Side-chain replacements in a nanobody directed at phage tail protein E

The target is phage tail protein E from Paracoccaceae: MAKMNTIQLADPLKTDSGKPITELEIMKPTSGALRGLQLAMLQAQDVNQLAKLLPRITRPALTSDQVWELDPADLAAIANRVSLFFMTRDQLAMIQIEHQPG

The starting nanobody, numbered sequentially along its chain, is: EVQLVESGGGVVQPGGSLRLSCAASGSISDIISMAWYRQAPGKQRELVALISDSGTIISADSVKGRFTISRVNAKDTVYLQMNSLRPEDTALYYCYMRTLGRGFFYLYWGQGTLVTVSS

Co-folded model of the target and the binder:
């Protein structure tokens, strides 16, 4: 089994605790987590809107500063995972996700 | 932890038939699609056929008219009927299921069942 809500960071984030963040779990937002955000901008992968959303839906919870420290490739991967939350059930059934067992 | 259990692979002559079966070892909530993939030695894994929970079917062009995917309603079971088998169908065949759990989805892969088509 592979969880599609977990991302391995290519460039781990440093932390005050000394252990870097190497992976993130990205949770499906509730309507409350979307409060104050522009849904159309999130669907367009606007980086400013993502930076407001990610602290609300990541585990470990990222700070706003940590979101802005993400490697651009990691941010793009995260944005693509977030876009799955806006797909219909039929779209989710039909998309091809290339995750092959090792 | 839930596992996919495949059966029905084997050795068969060209022109022969096999039926692959796959079932989950436990309860899986909210399966949205089931599929069969295959991987021949030295090649990338490729989709053979997919069936969604709404009944939509996708098949690779190379198997259309020869392979039929089906599912059993009310069961977490998917079948692949393979007819008119050819040597190029020789591969390890993987069961695949996509599910929604706790508002997000998961991917499940079987271990694979070997199909060998040789004279």
């Amino acid at each position: 089994m592979a969880k599609m809500n977990t991302i391995q960071l290519a460039d781990p984030l440093k932390t005050d605790s000394g252990k870097p963040i190497t992976e993130l779990e990205i949770m499906k937002p509730t309507s409350g987590a979307l409060r104050g955000l522009q849904l159309a901008m999130l669907q367009a992968q606007d980086v400013n809107q993502l930076a407001k959303l990610l602290p609300r839906i990541t585990r470990p919870a990222l700070t706003s500063d940590q979101v802005w420290e993400l490697d651009p490739a990691d941010l793009a991967a995260i944005a693509n995972r977030v876009s799955l939350f806006f797909m219909t059930r039929d779209q989710l059934a039909m998309i091809q996700i290339e995750h092959q067992p090792g | 932890e839930v596992q996919l259990v495949e059966s029905g692979g084997g050795v068969v002559q060209p022109g022969g038939s096999l039926r692959l079966s796959c079932a989950a070892s436990g309860s899986i909530s909210d399966i949205i699609s089931m599929a069969w993939y295959r991987q021949a030695p030295g090649k990338q894994r490729e989709l053979v056929a997919l069936i969604s929970d709404s009944g939509t079917i996708i098949s690779a062009d190379s198997v259309k008219g020869r392979f039929t995917i089906s599912r059993v309603n009310a069961k977490d079971t998917v079948y692949l009927q393979m007819n008119s088998l050819r040597p190029e169908d020789t591969a390890l065949y993987y069961c695949y299921m996509r599910t929604l759990g706790r508002g997000f989805f998961y991917l499940y892969w079987g271990q694979g069942t070997l199909v060998t088509v040789s004279s």

All structures and effects on binding described here are computational predictions, not measurements.

The first variant combines F104W and Y106D in CDR3, where F104 rests against target N5 and Y106 against target M1 and K3. Predicted binding is essentially unchanged, and the starting design remains the current lead. W104 moves to target L84 and F85, while D106 keeps only the M1 contact. The ring at binder position 106 appears dispensable in this setting.

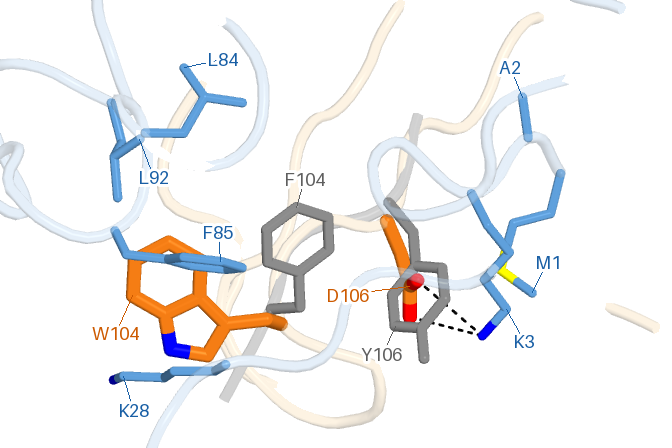
F104W and Y106D near target M1, K3, L84 and F85, with old side chains in gray, new ones in orange and target residues in blue. Dashes in these pictures mark polar contacts in a single prediction; the text follows the consensus of the predictions, so the two can differ.

S52V and D53G alter CDR2. S52 grazes target A93 and M94, and D53 forms a salt bridge with target R89 while lying near the like-charged D90. The pair is predicted to diminish binding sharply and is dropped. No reliable complex is obtained, so the loss of a hydroxyl, the loss of a charge and the added flexibility of glycine cannot be told apart as causes.

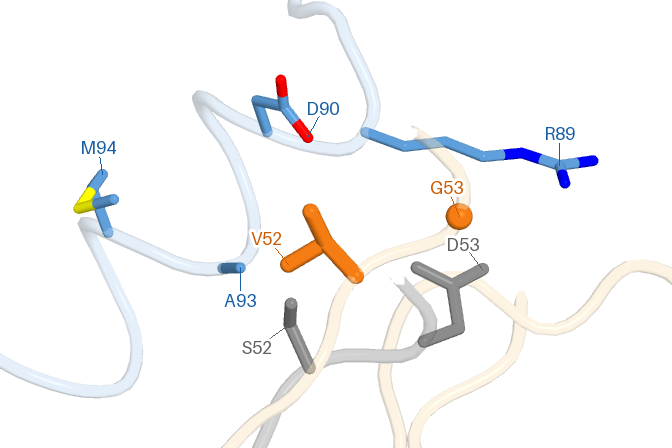
S52V and D53G beside target R89, D90, A93 and M94.

I31M changes a CDR1 residue that only brushes target R89, and F105N removes a CDR3 ring lying against target M4, L92 and I97. Predicted binding stays about level, so neither is kept. M31 remains peripheral, N105 hardly reaches target M4 and L92, and binder R98 loses some backbone hydrogen bonds. New framework contacts, from Y37 to target I97 and from L47 to target Q96, may compensate.

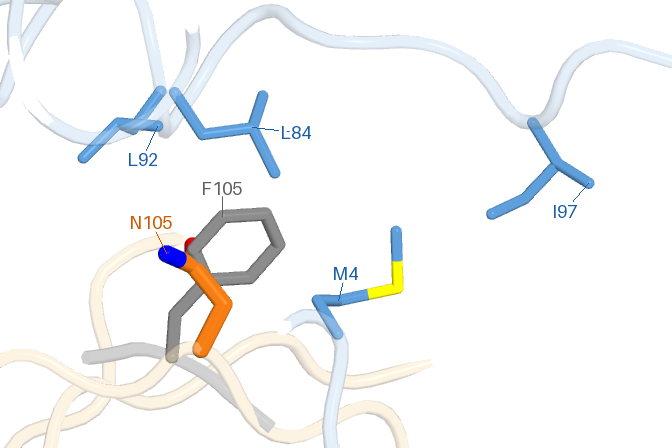
F105N with target M4, L84, L92 and I97.

The next variant carries S33W, F105Y, Y106V and Y108I. In CDR1, S33 sits against target A93 and hydrogen-bonds to its backbone; in CDR3, F105 touches target M4, L92 and I97, Y106 touches M1 and K3, and Y108 touches M1. This is a much poorer predicted binder and is discarded. Its placement is uncertain, but tryptophan may be too large for the space that serine occupies against the target helix.

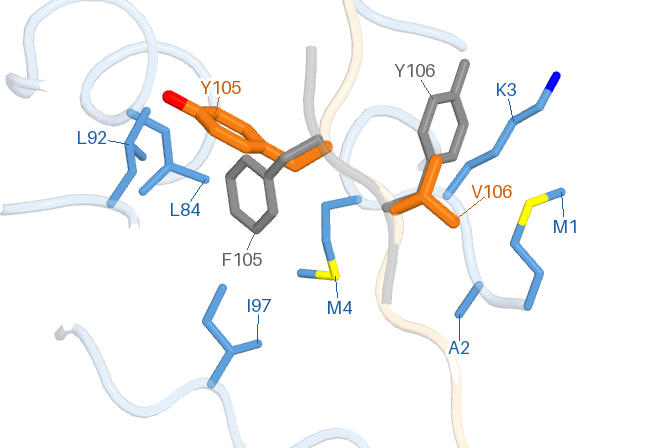
F105Y and Y106V, overlaid on the earlier design's pose, near target M1, K3, M4 and L92.

D30N, S33I, R98L and L107Y each affect a polar interaction site. D30 pairs with target R89, S33 bonds to the target backbone at A93, and R98 does so at L92, A93 and I95. L107 lies against target M4 and I97 and shares a backbone hydrogen bond with A2. Together the replacements are predicted to diminish binding greatly, and the starting design stays. No dependable structure emerges; lost polar bonds and added bulk at binder positions 33 and 107 are both plausible causes.

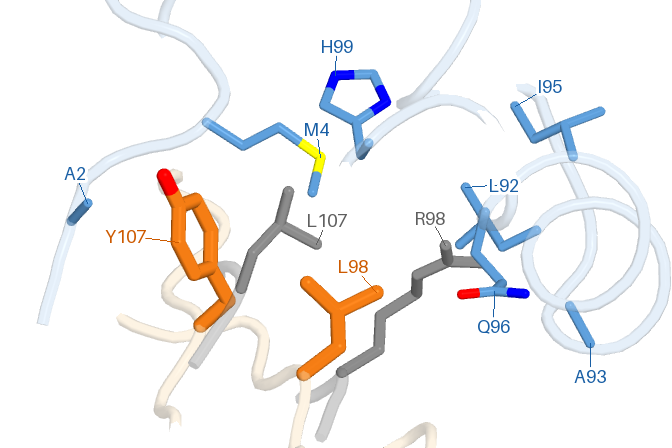
L107Y and R98L among target A2, M4, L92, A93 and I95.

I32L, G103R, F104W and F105Y are tested together. I32 contacts target R89, L92 and A93, G103 skirts K28, F104 meets N5, and F105 meets M4, L92 and I97. The variant is about equal in predicted binding and is not adopted. L32 keeps the same partners, R103 hydrogen-bonds to the backbone of target K28, W104 extends to target E25 and M27, and Y105 gains a backbone-mediated bond to target N5. The contacts do not explain why these additions bring no benefit.

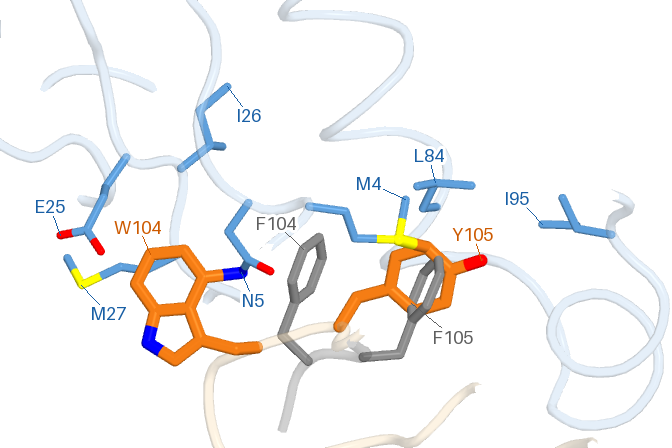
F105Y and F104W with target M4, N5, E25, M27 and L84.

S52T and G103L enlarge two marginal residues, S52 near target A93 and M94 and G103 near target K28. The result is a better predicted binder, and it becomes the current lead. T52 now rests on target A93, while the backbone of L103 hydrogen-bonds to target N5 and the K28 backbone. A closer fit in CDR2 or a less flexible CDR3 could be responsible. Binder Y37 also bonds to target I97, but it did so in variants that brought no gain.

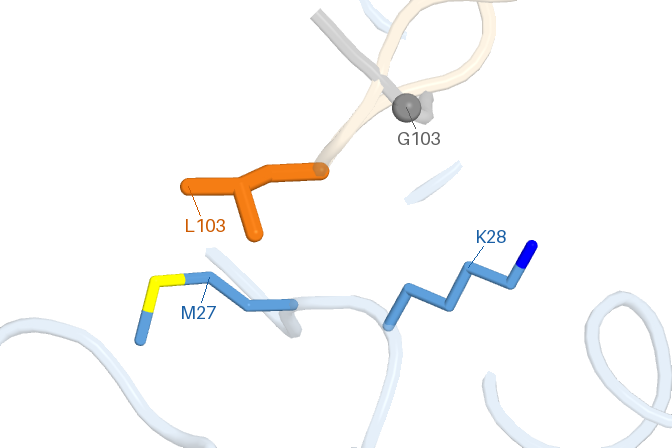
G103L beside target M27 and K28, with the old binder superimposed on the new pose.

I58K replaces a CDR2 residue touching target M94, and R98F replaces the arginine that contacts target M4 and I95 and bonds to the backbone at L92, A93 and I95. These replacements are predicted to diminish binding, and the current lead is retained. K58 only skims target M94 and Q96, F98 lies against target M4 and L92, and binder Y37 loses its hold on target I97. Hydrogen bonds seem to be given up with little in return.

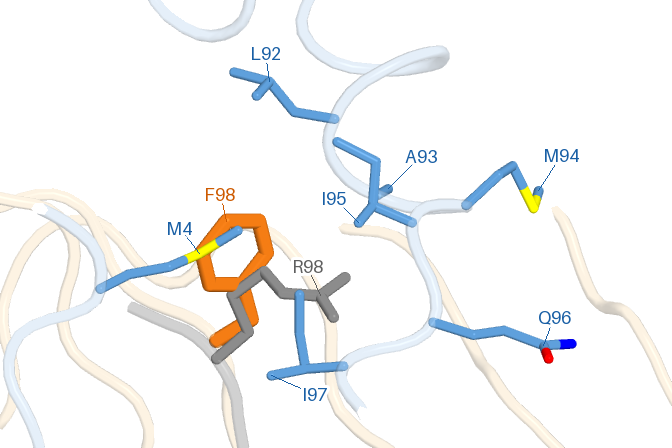
R98F with target M4, L92, A93 and I95.

I58K and R98F are then combined with S33A and L107D. In the current lead, I58 and R98 have the contacts just described, S33 bonds to the backbone of target A93, and L107 touches target A2 and M4, with a backbone bond to A2. This set is predicted to boost binding greatly, and all its replacements enter the current lead. K58 forms a salt bridge with target E98, F98 adds a contact with target Q96, and D107 hydrogen-bonds to that glutamine. A33 lightly contacts target A93 and I97, binder L47 and L50 reach I97, and binder T52 bonds to target D90. Comparison with the preceding variant shows that S33A, L107D or both make the difference, perhaps by letting the target's C-terminal helical region settle differently against the nanobody.

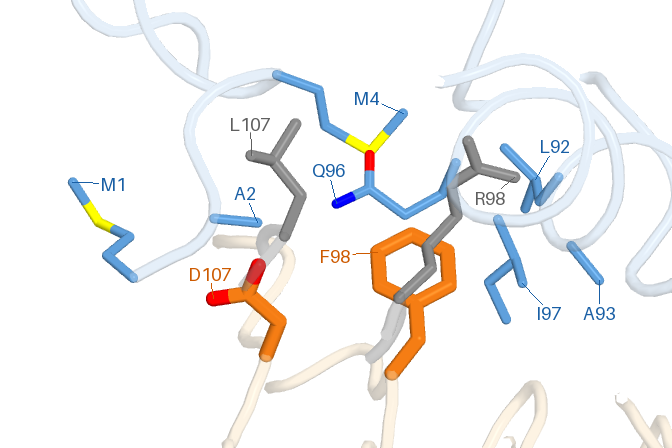
R98F and L107D with target A2, M4, L92 and Q96.

T52I removes the hydroxyl that bonds to target D90. Its companion, F105G, removes a ring now surrounded by target M4, N5, L84, F85 and L92, in a residue whose backbone bonds to A2 and N5. A far poorer predicted binder results and is set aside. The complex cannot be modelled with confidence. Either loss may matter: asparagine was tolerated at binder position 105 earlier, but the ring then had fewer partners.

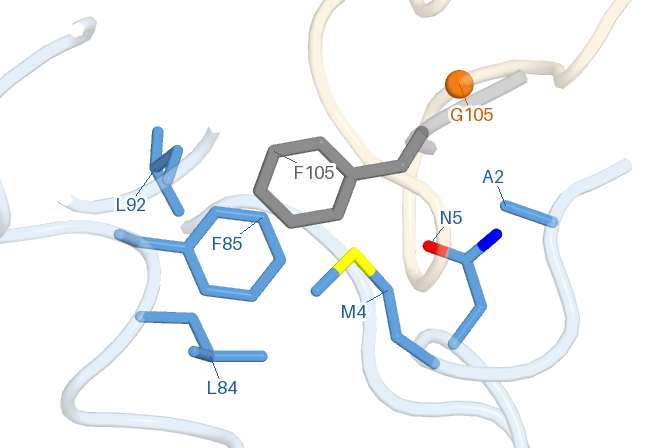
F105G, overlaid on the earlier design's pose, with target M4, N5, L84, F85 and L92.

Another variant contains D30Y, I32L, A33V and D107F. D30 pairs with target R89, I32 contacts R89, L92 and A93, A33 lies just within reach of A93 and I97, and D107 touches A2 and bonds to Q96. The combination is predicted to diminish binding severely and is not retained. The binding pose moves: Y30 trades the salt bridge for a hydrogen bond, F107 meets target M4 in place of Q96, and binder L47 and L50 lose target I97. L32 keeps its partners, and V33 presses on target A93. Bulk at binder positions 33 and 107 may disturb the seating of the helix.

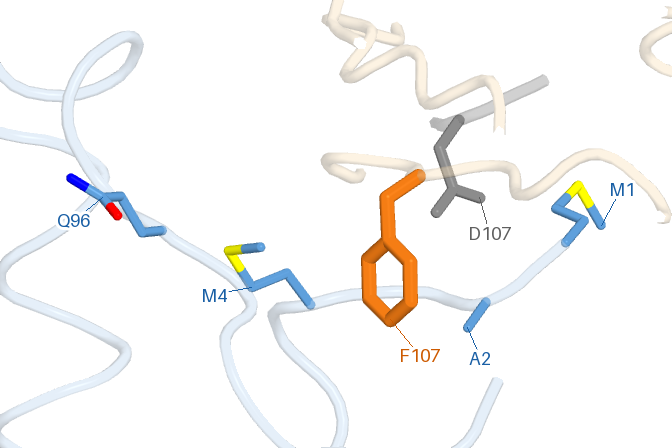
D107F with target M1, A2, M4 and Q96.

T52K, F98S, F104Y and D107F come next. T52 bonds to target D90, F98 contacts M4, L92 and Q96, F104 contacts M1, N5, E25, M27 and R59, and D107 bonds to Q96. This variant is a much poorer predicted binder, leaving the current lead in place. With no trustworthy structure, the likely explanation is the combined removal of hydrogen-bonding groups and a hydrophobic ring.

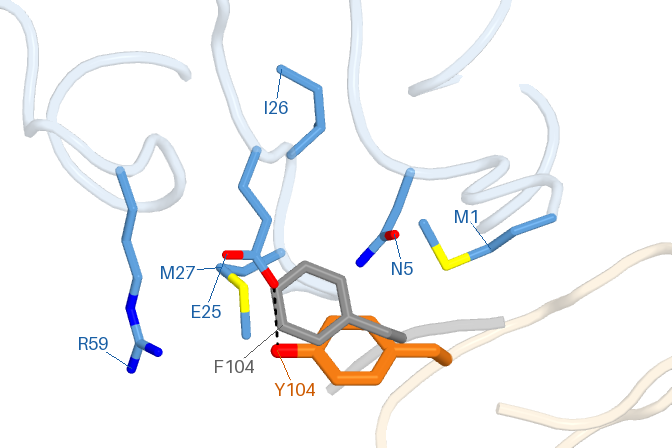
F104Y among target M1, N5, E25, M27 and R59.

S54K and D107W replace small polar residues, S54 in CDR2 bonding to target D90 and D107 bonding to target Q96. The pair is predicted to diminish binding strongly and is dropped. No convincing pose is found. Lysine could in principle complement an aspartate, but both sites may need short side chains to reach their partners without crowding.

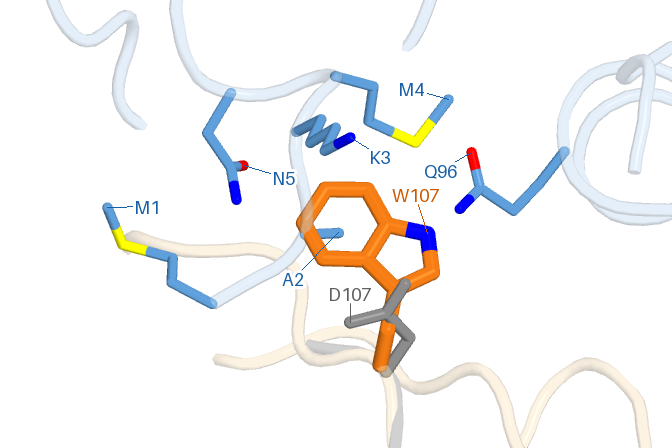
D107W, overlaid on the earlier design's pose, near target A2, M4 and Q96.

D30E, D53S, R102E and L103Y span CDR1 to CDR3. D30 and D53 both pair with target R89, although D53 also lies near target D90. R102 grazes target K28, and L103 touches target M27 and bonds backbone to backbone with K28. The set is predicted to boost binding and becomes the current lead. E30 preserves its salt bridge, whereas S53 gives up both the bridge and the like-charge encounter. Y103 keeps the leucine's interactions and adds target T30, while E102 remains peripheral. Reduced repulsion and broader packing are plausible contributors, though neither is isolated.

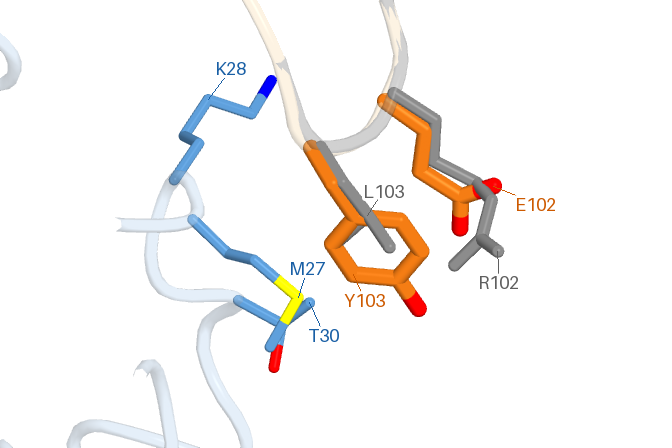
L103Y and R102E beside target M27, K28 and T30.

A35I, S54D, K58N and L100R follow. A35 contacts target I97, S54 bonds to D90, K58 touches M94 and pairs with E98, and L100 lies against K28. The outcome is a far poorer predicted binder, and none of the replacements is kept. Although the complex is too uncertain to inspect, D54 and R100 would each face a like charge, N58 cannot form the salt bridge, and I35 may crowd the helix.

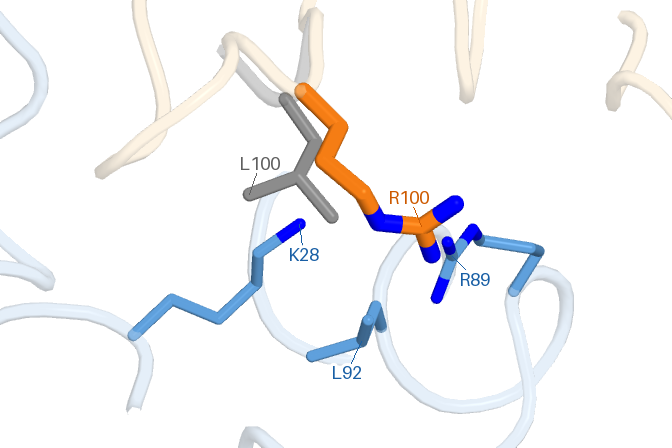
L100R, overlaid on the earlier design's pose, with target K28, R89 and L92.

A33L, L50Y, F104H and Y106W are introduced together. A33 contacts target A93, L50 contacts M94 and I97, F104 contacts M1, N5, E25, M27 and R59, and Y106 contacts M1. They are predicted to diminish binding markedly, so the current lead stands. Y50 and W106 keep the same partners, L33 reaches target I97, and H104 bonds to target E25 but loses R59. Binder A35 loses target I97, and binder T56 loses a hydrogen bond to target D90, suggesting that larger side chains displace the helix.

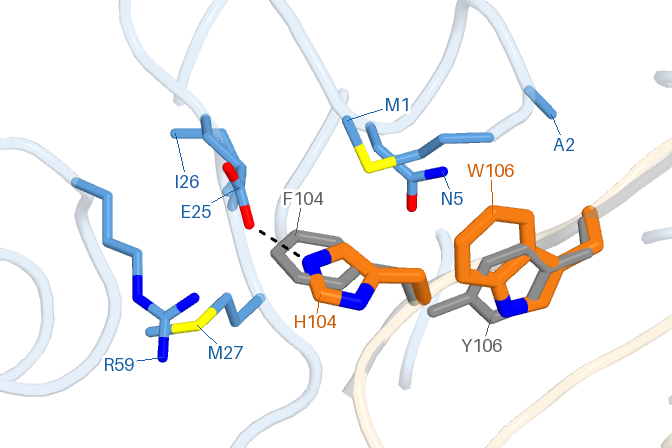
F104H and Y106W near target M1, N5, E25, M27 and R59.

The best design overall carries D30E, S33A, S52T, D53S, I58K, R98F, R102E, G103Y and L107D. It is a far better predicted binder than the starting nanobody, with a confidently modelled interface. Its sequence is: EVQLVESGGGVVQPGGSLRLSCAASGSISEIIAMAWYRQAPGKQRELVALITSSGTIKSADSVKGRFTISRVNAKDTVYLQMNSLRPEDTALYYCYMFTLGEYFFYDYWGQGTLVTVSS

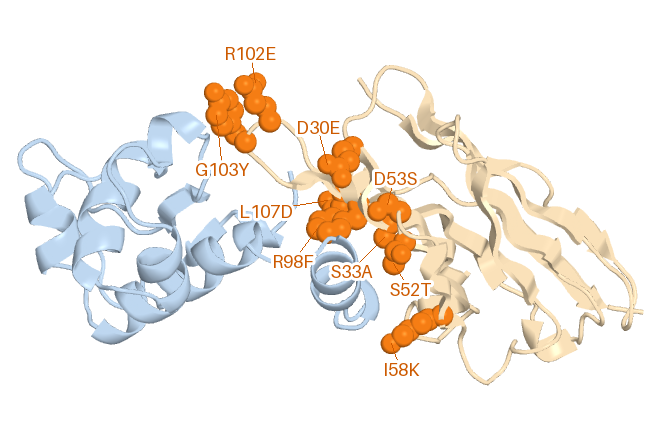
The final complex, with the target in pale blue, the nanobody in pale orange and side chains that differ from the start as orange spheres.

The predictions favor a binder that holds the target's helical region from R89 to E98 with closely fitted hydrophobic residues and well-placed polar ones. Binder I32, A33, A35, L47 and L50 cover target L92, A93, M94 and I97, and Y37 bonds to the I97 backbone. Short hydroxyl side chains at binder positions 52, 54 and 56 suit target D90, an acid at 30 suits target R89, and lysine at 58 suits target E98. In CDR3, rings at 98 and 103 to 105 cover target M4, M27, F85 and L92, backbone bonds secure target A2 and K28, and binder Y96 and D107 engage target Q96. The preferences are interdependent, since K58 and F98 are favored only in the company of A33 and D107.

The predictions argue against anything larger than alanine or serine at binder position 33, aromatic residues at 107, loss of the hydroxyls at 52 and 54, and like charges facing target D90 or K28. These cautions come from combined replacements, so they are inferences about each position and not isolated effects.